Side-chain replacements in a nanobody against a Roseobacter DUF2218 domain-containing protein

Target sequence: MDMSKLTGTFATPFAAKYMTQLCKHWAHKGAAEWTDTAGSVTLPFGHLSFQATEDRLMATVTLAEGSDATTAKEVMDSHLQRFAFREGFEQMQWADTG

Starting nanobody (VHH) sequence: QWQLVESGGGLVQAGGSLRLSCTASGFTVSDLEMGWYRQTAGNEREWVAAIFWDGITMYADSVKGRFTISRDNAKNTVYLQMNSLKPEDTAVYYCAADDLGTGGNYGTSYYWGQGTPVTVSS

Modelled complex:
């Protein structure tokens, strides 16, 4: 059974803020839960799990069957580009099995 | 002043098709996350589809494979092509714009149209 996972990292002192913004936004489209340090969101392309520390946001995407990893990365990066505009964010440092 | 005007709703037989339109004024649809939501009486609005500023689309499971969201930037219009309609698709359909609002002082704001009713008869 092939379970595709992507892990993205973004060094920022505002990780909890961005995580909360992502979870609140995605709650309109699916199930979302979050705390000050962790969050999760279920979307059609996969399950998103977040960890926020004082200096880093980590995102793990478990892709739904048939979903494209490139599309998932683009969705994550494009939303963070909007939330993290002041920091000039362009993309997370992604690591995947492919 | 930002406005969204939906059109294209109506009465249709099960198995039929409708195309909803949403024309925006006051902003450019390709700058924002645009979407379609629907609502039945006594229930909360349910997300149906989204098209992001980079052109990526996303659909609720209940409509995937039957509905297609698209946009025409020259007409500043977003569409929802609804095929293989079922009675459970009966709802008022709303177009929405979400600017996410995080560049500078923009807050996250949803802008809504007035809605266009769709009735699917069995």
């Amino acid at each position: 059974m092939d379970m595709s996972k992507l892990t993205g990292t973004f060094a920022t002192p505002f990780a909890a803020k961005y995580m909360t913004q992502l979870c609140k936004h995605w709650a309109h489209k699916g199930a979302a839960e979050w705390t000050d340090t962790a969050g999760s969101v279920t979307l059609p392309f996969g399950h998103l799990s977040f960890q926020a520390t004082e200096d880093r946001l980590m995102a793990t995407v478990t892709l739904a069957e048939g979903s494209d990893a490139t599309t998932a990365k683009e969705v994550m990066d494009s939303h963070l580009q909007r939330f993290a505009f002041r920091e000039g964010f362009e993309q997370m440092q992604w690591a995947d099995t492919g | 002043q930002w406005q969204l005007v939906e059109s294209g709703g109506g009465l249709v037989q099960a198995g039929g098709s409708l195309r909803l339109s949403c024309t925006a004024s006051g902003f450019t649809v390709s700058d924002l996350e645009m979407g379609w939501y629907r609502q039945t009486a006594g229930n909360e609005r349910e997300w149906v589809a989204a098209i992001f500023w980079d052109g990526i689309t996303m659909y609720a499971d209940s409509v995937k494979g039957r509905f297609t969201i698209s946009r025409d930037n020259a007409k500043n219009t977003v569409y929802l092509q609804m095929n293989s309609l079922k009675p459970e698709d009966t709802a008022v359909y709303y177009c929405a714009a979400d600017d996410l609002g995080t560049g500078g002082n923009y807050g996250t704001s949803y802008y809504w149209g007035q809605g266009t009713p769709v009735t699917v008869s069995s």

The site on this DUF2218 protein is mostly helical. Target H25, H28 and K29 form one part of it, E74, V75, S78, H79, R82 and F83 another, and a loop adds P44 and F45. In the starting nanobody, E33 of CDR1 hydrogen-bonds to target H25 and H79 and forms a salt bridge with K29. CDR2 covers the target stretch from E74 to R82 and shares the loop with framework W47, while CDR3 lies against target H25, H28, H79, R82 and F83.

Numbering is sequential along each chain and follows no antibody scheme. All structures and effects on binding described here are computed predictions, not laboratory measurements. Each mutant is made from and compared with the parent, meaning the best design at that point.

Mutant 1. D31N in CDR1 is predicted to be damaging. In the parent, D31 makes a backbone hydrogen bond to target R82, whereas the mutant cannot be placed reliably on the target. Asparagine keeps the backbone and roughly the shape, so the missing negative charge near the arginine may be responsible.

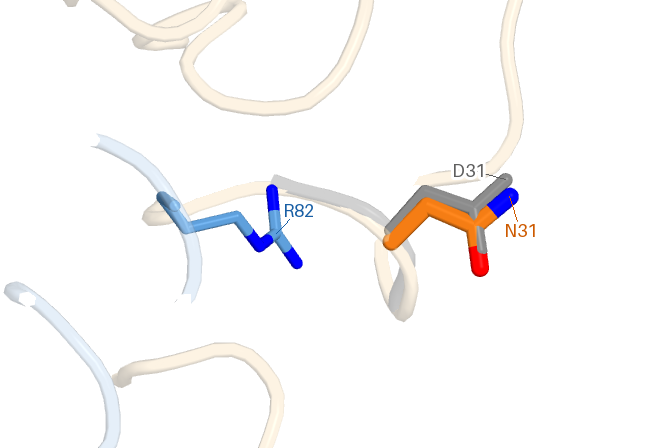
D31N beside target R82, with the mutant laid onto the parent's pose; close-ups show the old side chain in gray, the new one in orange and target residues in blue. The close-ups each come from a single predicted structure, whose polar contacts are dashed; the text goes by what most predictions agree on, which may be fewer bonds.

Mutant 2. With F52Y in CDR2, predicted affinity decreases. F52 rests against target V75 and H79, and the tyrosine version has no dependable binding mode. The added hydroxyl probably lacks either room or a polar partner there.

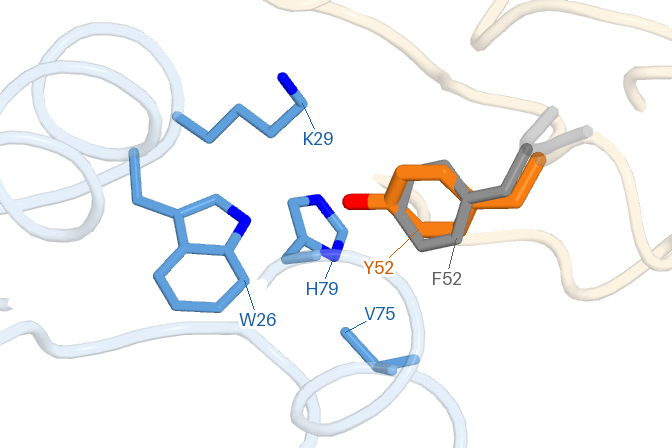
F52Y among target W26, K29, V75 and H79.

Mutant 3. D54S in CDR2 is predicted to be advantageous. The aspartate only grazes target S78, and the serine makes no lasting contact, so no new interaction explains the gain. Removing a negative charge near target E74 may relieve repulsion. D54S is carried forward.

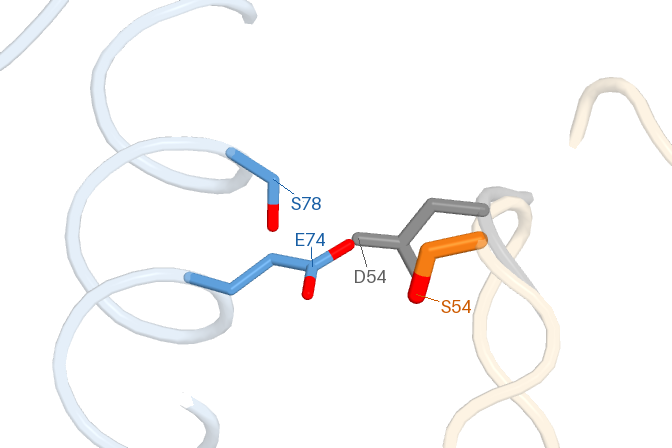
D54S with target E74 and S78.

Mutant 4. F52Y, now on the parent carrying S54, is far inferior by the score. Again the fit of phenylalanine against target V75 and H79 gives way to an uncertain placement. A loss in both backgrounds suggests that the hydroxyl itself suits this surface poorly.

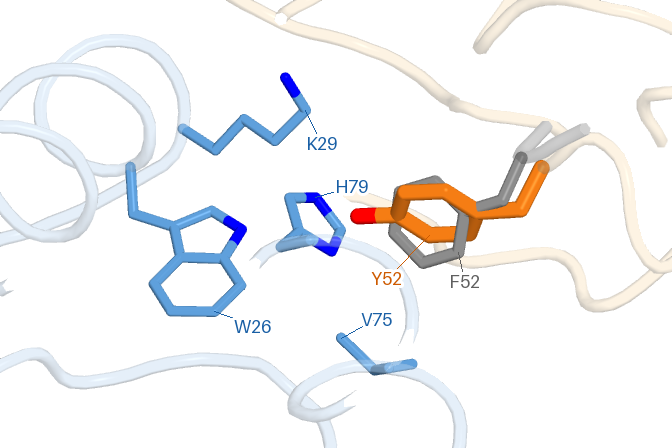
F52Y in the S54 background, with target W26, K29, V75 and H79.

Mutant 5. Predicted affinity decreases with W53K+D98T. In CDR2, W53 lies across target S78, H79 and R82, while lysine finds no stable partner. In CDR3, the D98 hydrogen bond to target H25 dwindles to a faint touch from threonine. Elsewhere, target R82 gains a salt bridge with binder D99 and a backbone hydrogen bond with binder L100, but loses its bond to binder D31. The parent's hydrogen bond from Y110 to target K29 also goes. Either replacement could account for the decrease.

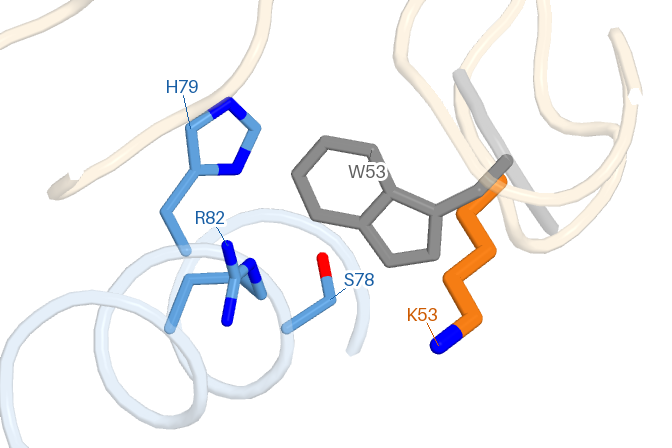
W53K with target S78, H79 and R82.

Mutant 6. W53Q alone is predicted to be severely damaging. The indole's contact with target S78, H79 and R82 is removed, and no convincing complex emerges. A broad, flat ring suits histidine and arginine neighbours, and a flexible polar side chain probably cannot supply the same surface.

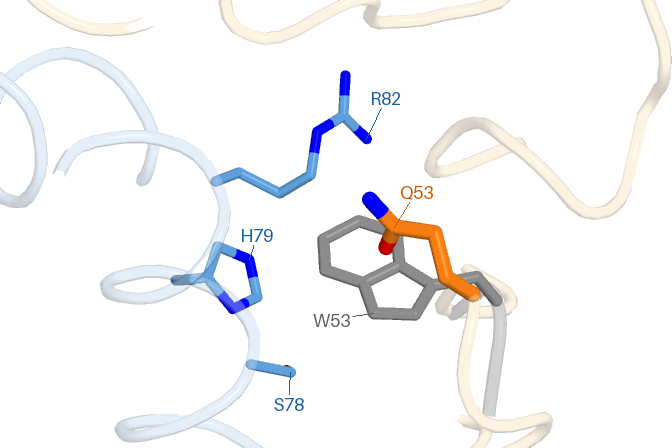
W53Q with target S78, H79 and R82.

Mutant 7. T102Q+Y110S in CDR3 is predicted to be tolerated, with about no net change. T102 has no regular partner, whereas glutamine reaches target R82 and F85. Serine gives up the contact of Y110 with target H28 and its hydrogen bond to K29. Binder D98 meanwhile trades its hydrogen bond to target H25 for a salt bridge with K29. Gains and losses may cancel, and the parent is kept.

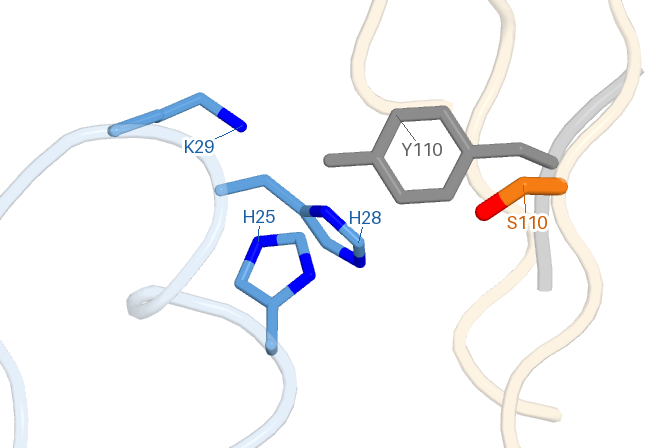
Y110S with target H25, H28 and K29.

Mutant 8. Y59L in CDR2 is superior by the score. Tyrosine and leucine both merely brush target P44, so the contacts do not explain the improvement. An indirect effect on neighbouring binder M58 is possible. Y59L joins D54S in the parent.

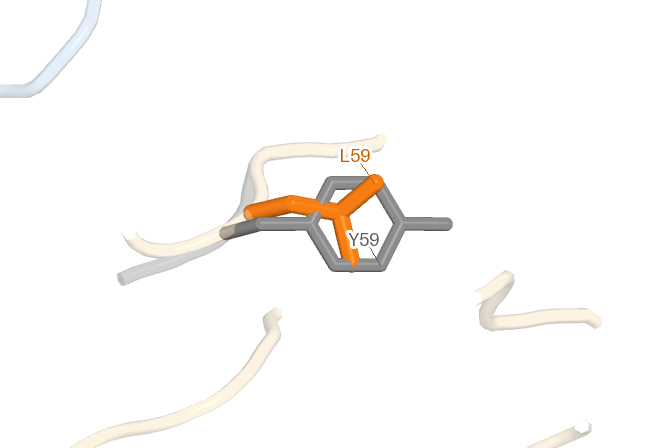
Y59L, with no target residue close enough to be drawn.

Mutant 9. Y106V in CDR3 leaves predicted affinity about the same. The tyrosine makes only glancing contact with target K17 and Q21, and valine makes none that persists. The ring appears to contribute little in this parent, which is retained.

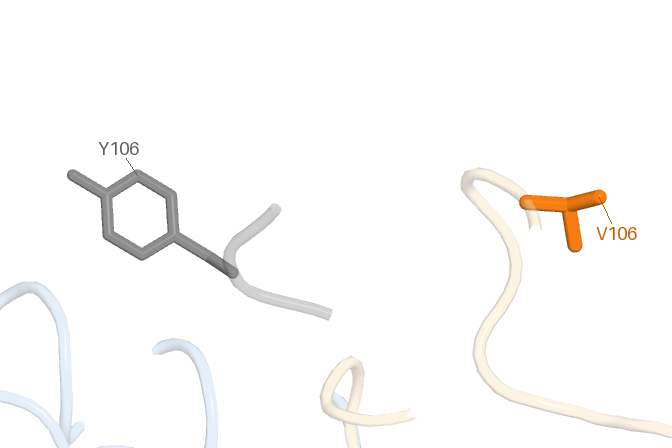
Y106V, with the parent laid onto the mutant's pose and no target residue near enough to draw.

Mutant 10. Y106L is predicted to be tolerated, without benefit. Leucine is longer than valine but also lets go of the light contact with target K17 and Q21. Both results fit a peripheral position that accepts different shapes. Y106 stays.

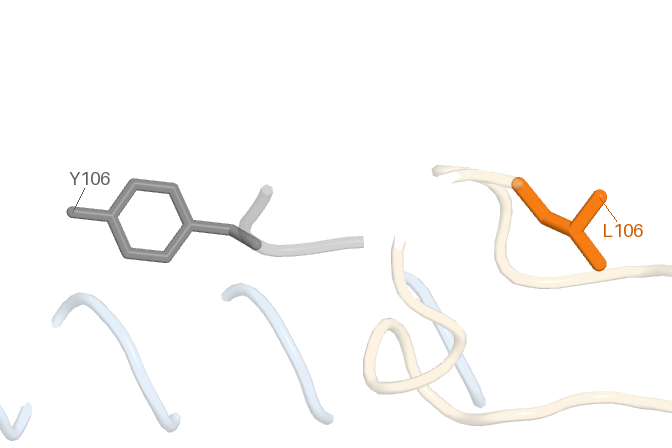
Y106L, with the parent overlaid on the mutant's pose and no target residue in drawing range.

Mutant 11. With F52W, predicted affinity decreases sharply. In place of phenylalanine seated on target V75 and H79, there is no trustworthy bound arrangement. Tyrosine and tryptophan each add bulk and a polar group, which suggests a snug space suited to a plain phenyl ring.

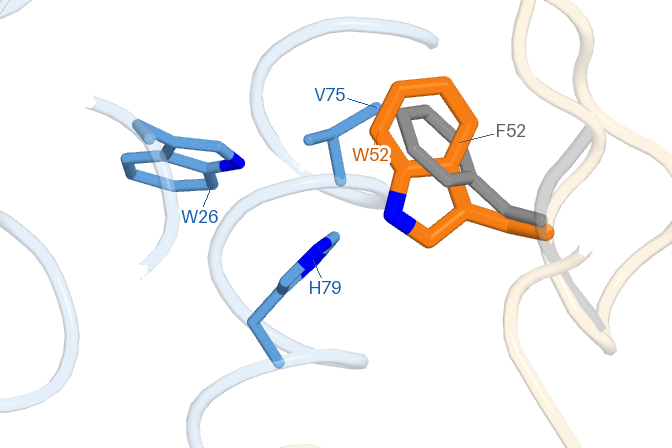
F52W among target W26, V75 and H79.

Mutant 12. A50R+I56H in CDR2 is predicted to be strongly damaging. In the parent, A50 just reaches target K29 and I56 lies against target T71, E74 and V75. The mutant's position on the target is unresolved. Arginine may crowd and repel the lysine, and histidine may be a poor substitute for an aliphatic contact, but the two effects cannot be separated.

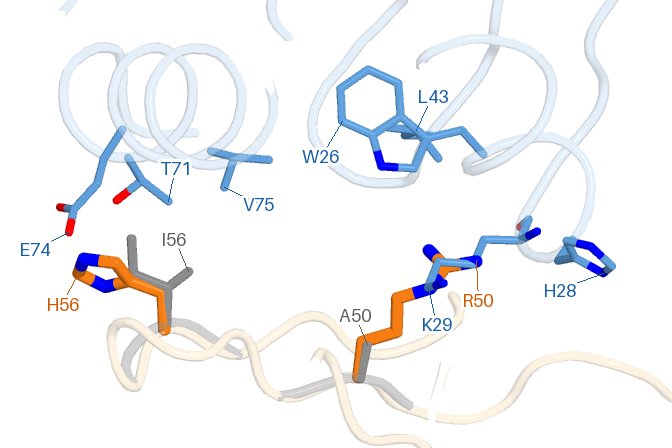
A50R+I56H laid onto the parent's pose, with target W26, H28, K29, L43, T71, E74 and V75.

Mutant 13. W53F+Y106P is inferior by the score. Phenylalanine keeps the tryptophan's contacts with target S78 and R82 but not H79. Proline drops the marginal contact with target K17 and Q21, and binder Y110 loses its hydrogen bond to target K29. The smaller ring is a plausible cause, since position 106 accepts valine and leucine, although proline could also distort the CDR3 backbone.

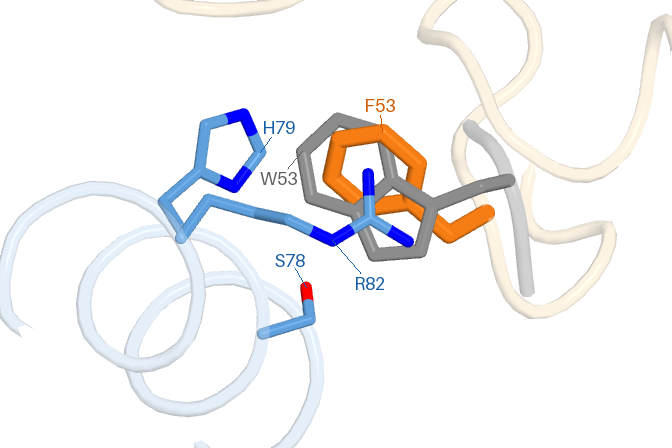
W53F with target S78, H79 and R82.

Mutant 14. M58W+L100T brings a large decrease in predicted affinity. M58 in CDR2 sits on target P44 and F45, while tryptophan leaves P44 and spreads over W26, K29, L43, F45 and V75. L100 in CDR3 spans target H25, H79, R82 and F83, of which threonine keeps only H25 and F83. The wider reach at 58 may reflect crowding, or may simply fail to repay the loss of leucine.

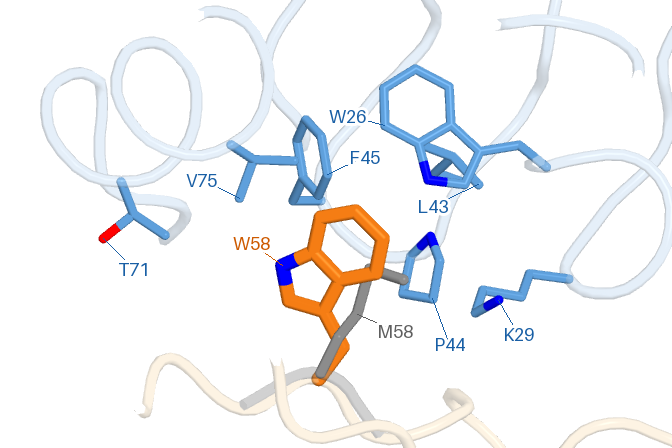
M58W with target W26, K29, L43, P44, F45, T71 and V75.

Mutant 15. By the score, I56Y+M58F is far inferior. Tyrosine retains target T71 but loses the isoleucine's contacts with E74 and V75. Phenylalanine meets target P44 and F45, as methionine does. The lost contacts point toward position 56, though a rigid ring at 58 may also fit less well than a flexible chain.

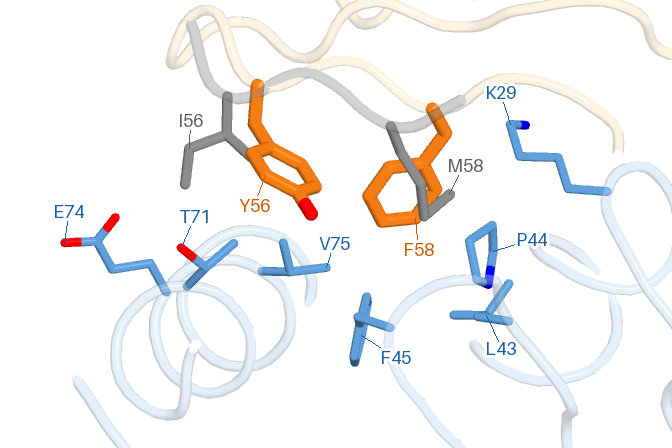
I56Y+M58F with target K29, L43, P44, F45, T71, E74 and V75.

Mutant 16. D98W is predicted to be highly damaging. Aspartate touches and hydrogen-bonds to target H25. Tryptophan presses against target H25, H79 and F83 without that bond, and binder I56 loses contact with target V75. Added nonpolar surface apparently cannot replace a small acidic group near these histidines and target K29.

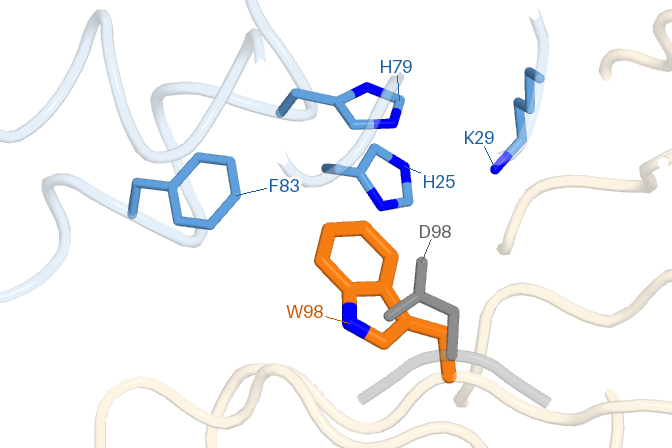
D98W with target H25, K29, H79 and F83.

Mutant 17. Predicted affinity decreases greatly with I56P+T108S. Proline holds only target T71, giving up E74 and V75. In CDR3, T108 skims target K24, H25 and H28, whereas serine forms a hydrogen bond to H25. That bond is likely outweighed by lost packing or backbone strain at 56, though neither replacement is tested alone.

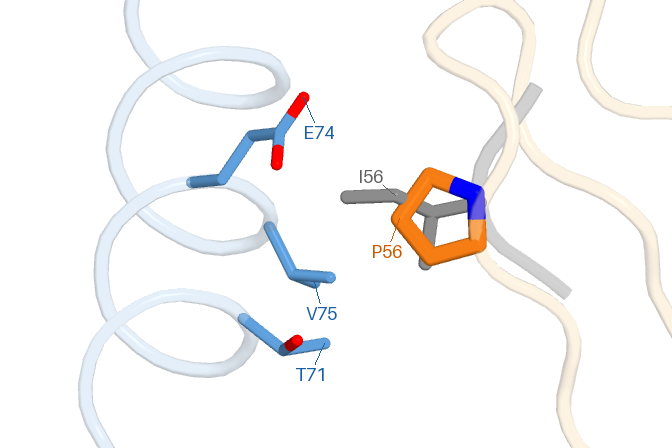
I56P with target T71, E74 and V75.

Mutant 18. With D98E+G107D in CDR3, predicted affinity increases greatly. Glutamate stays against target H25 but exchanges the aspartate's hydrogen bond for a salt bridge with K29. Where G107 has no stable contact, aspartate forms a salt bridge with target K24. Binder Y37 and T108 gain hydrogen bonds to target K29 and H25 respectively, and binder T102 settles on target F85. Lost are the bonds from binder D31 to target R82 and binder Y110 to target K29, along with the contact of binder I56 with target V75. Pairing both lysines with acids is a likely reason for the gain, but neither replacement can be credited separately. Both are carried forward.

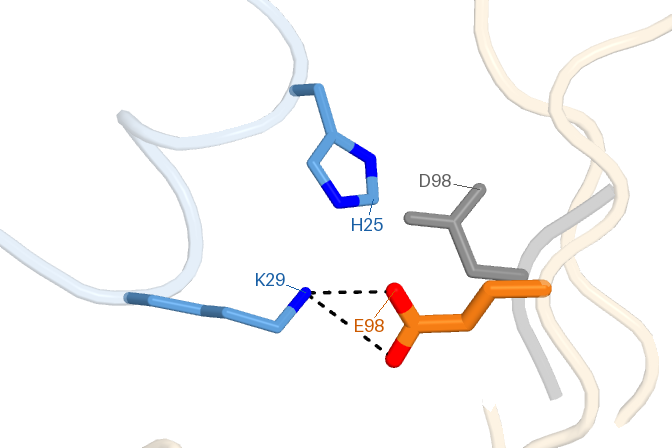
D98E with target H25 and K29.

The best design overall is D54S+Y59L+D98E+G107D. It is far superior to the start by the score, and its interface is predicted with confidence.

Final sequence: QWQLVESGGGLVQAGGSLRLSCTASGFTVSDLEMGWYRQTAGNEREWVAAIFWSGITMLADSVKGRFTISRDNAKNTVYLQMNSLKPEDTAVYYCAAEDLGTGGNYDTSYYWGQGTPVTVSS

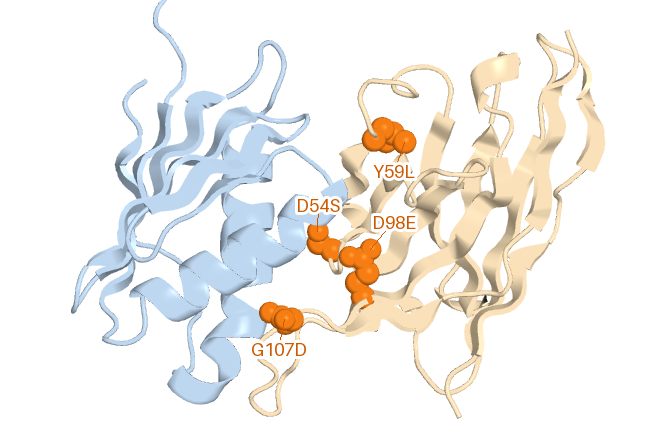
The whole final complex, with the target in pale blue, the nanobody in pale orange and the side chains of D54S+Y59L+D98E+G107D as orange spheres.

Against this target, the predictions favor acidic side chains facing the lysines, beside a closely fitted hydrophobic patch. Binder E33 and E98 pair with target K29, supported by binder Y37, and binder D107 pairs with target K24. E33, never varied here, also bonds to target H25 and H79. The patch favors phenylalanine at binder position 52, on target V75 and H79, and tryptophan at 53, across target S78, H79 and R82. Binder I56, M58 and L100 complete it with nonaromatic hydrophobic side chains, although the evidence for these comes only from paired replacements. At the binder's margins, the predictions prefer D31, S54 and L59, and position 106 allows some variety.

They disfavor a larger or more polar ring at 52, a flexible polar side chain at 53, asparagine at 31 and tryptophan at 98, as well as combinations that put rings at 56 or 58. Bulk that merely touches more of the target does not raise predicted affinity in this series, where matching shape and charge appears to matter more.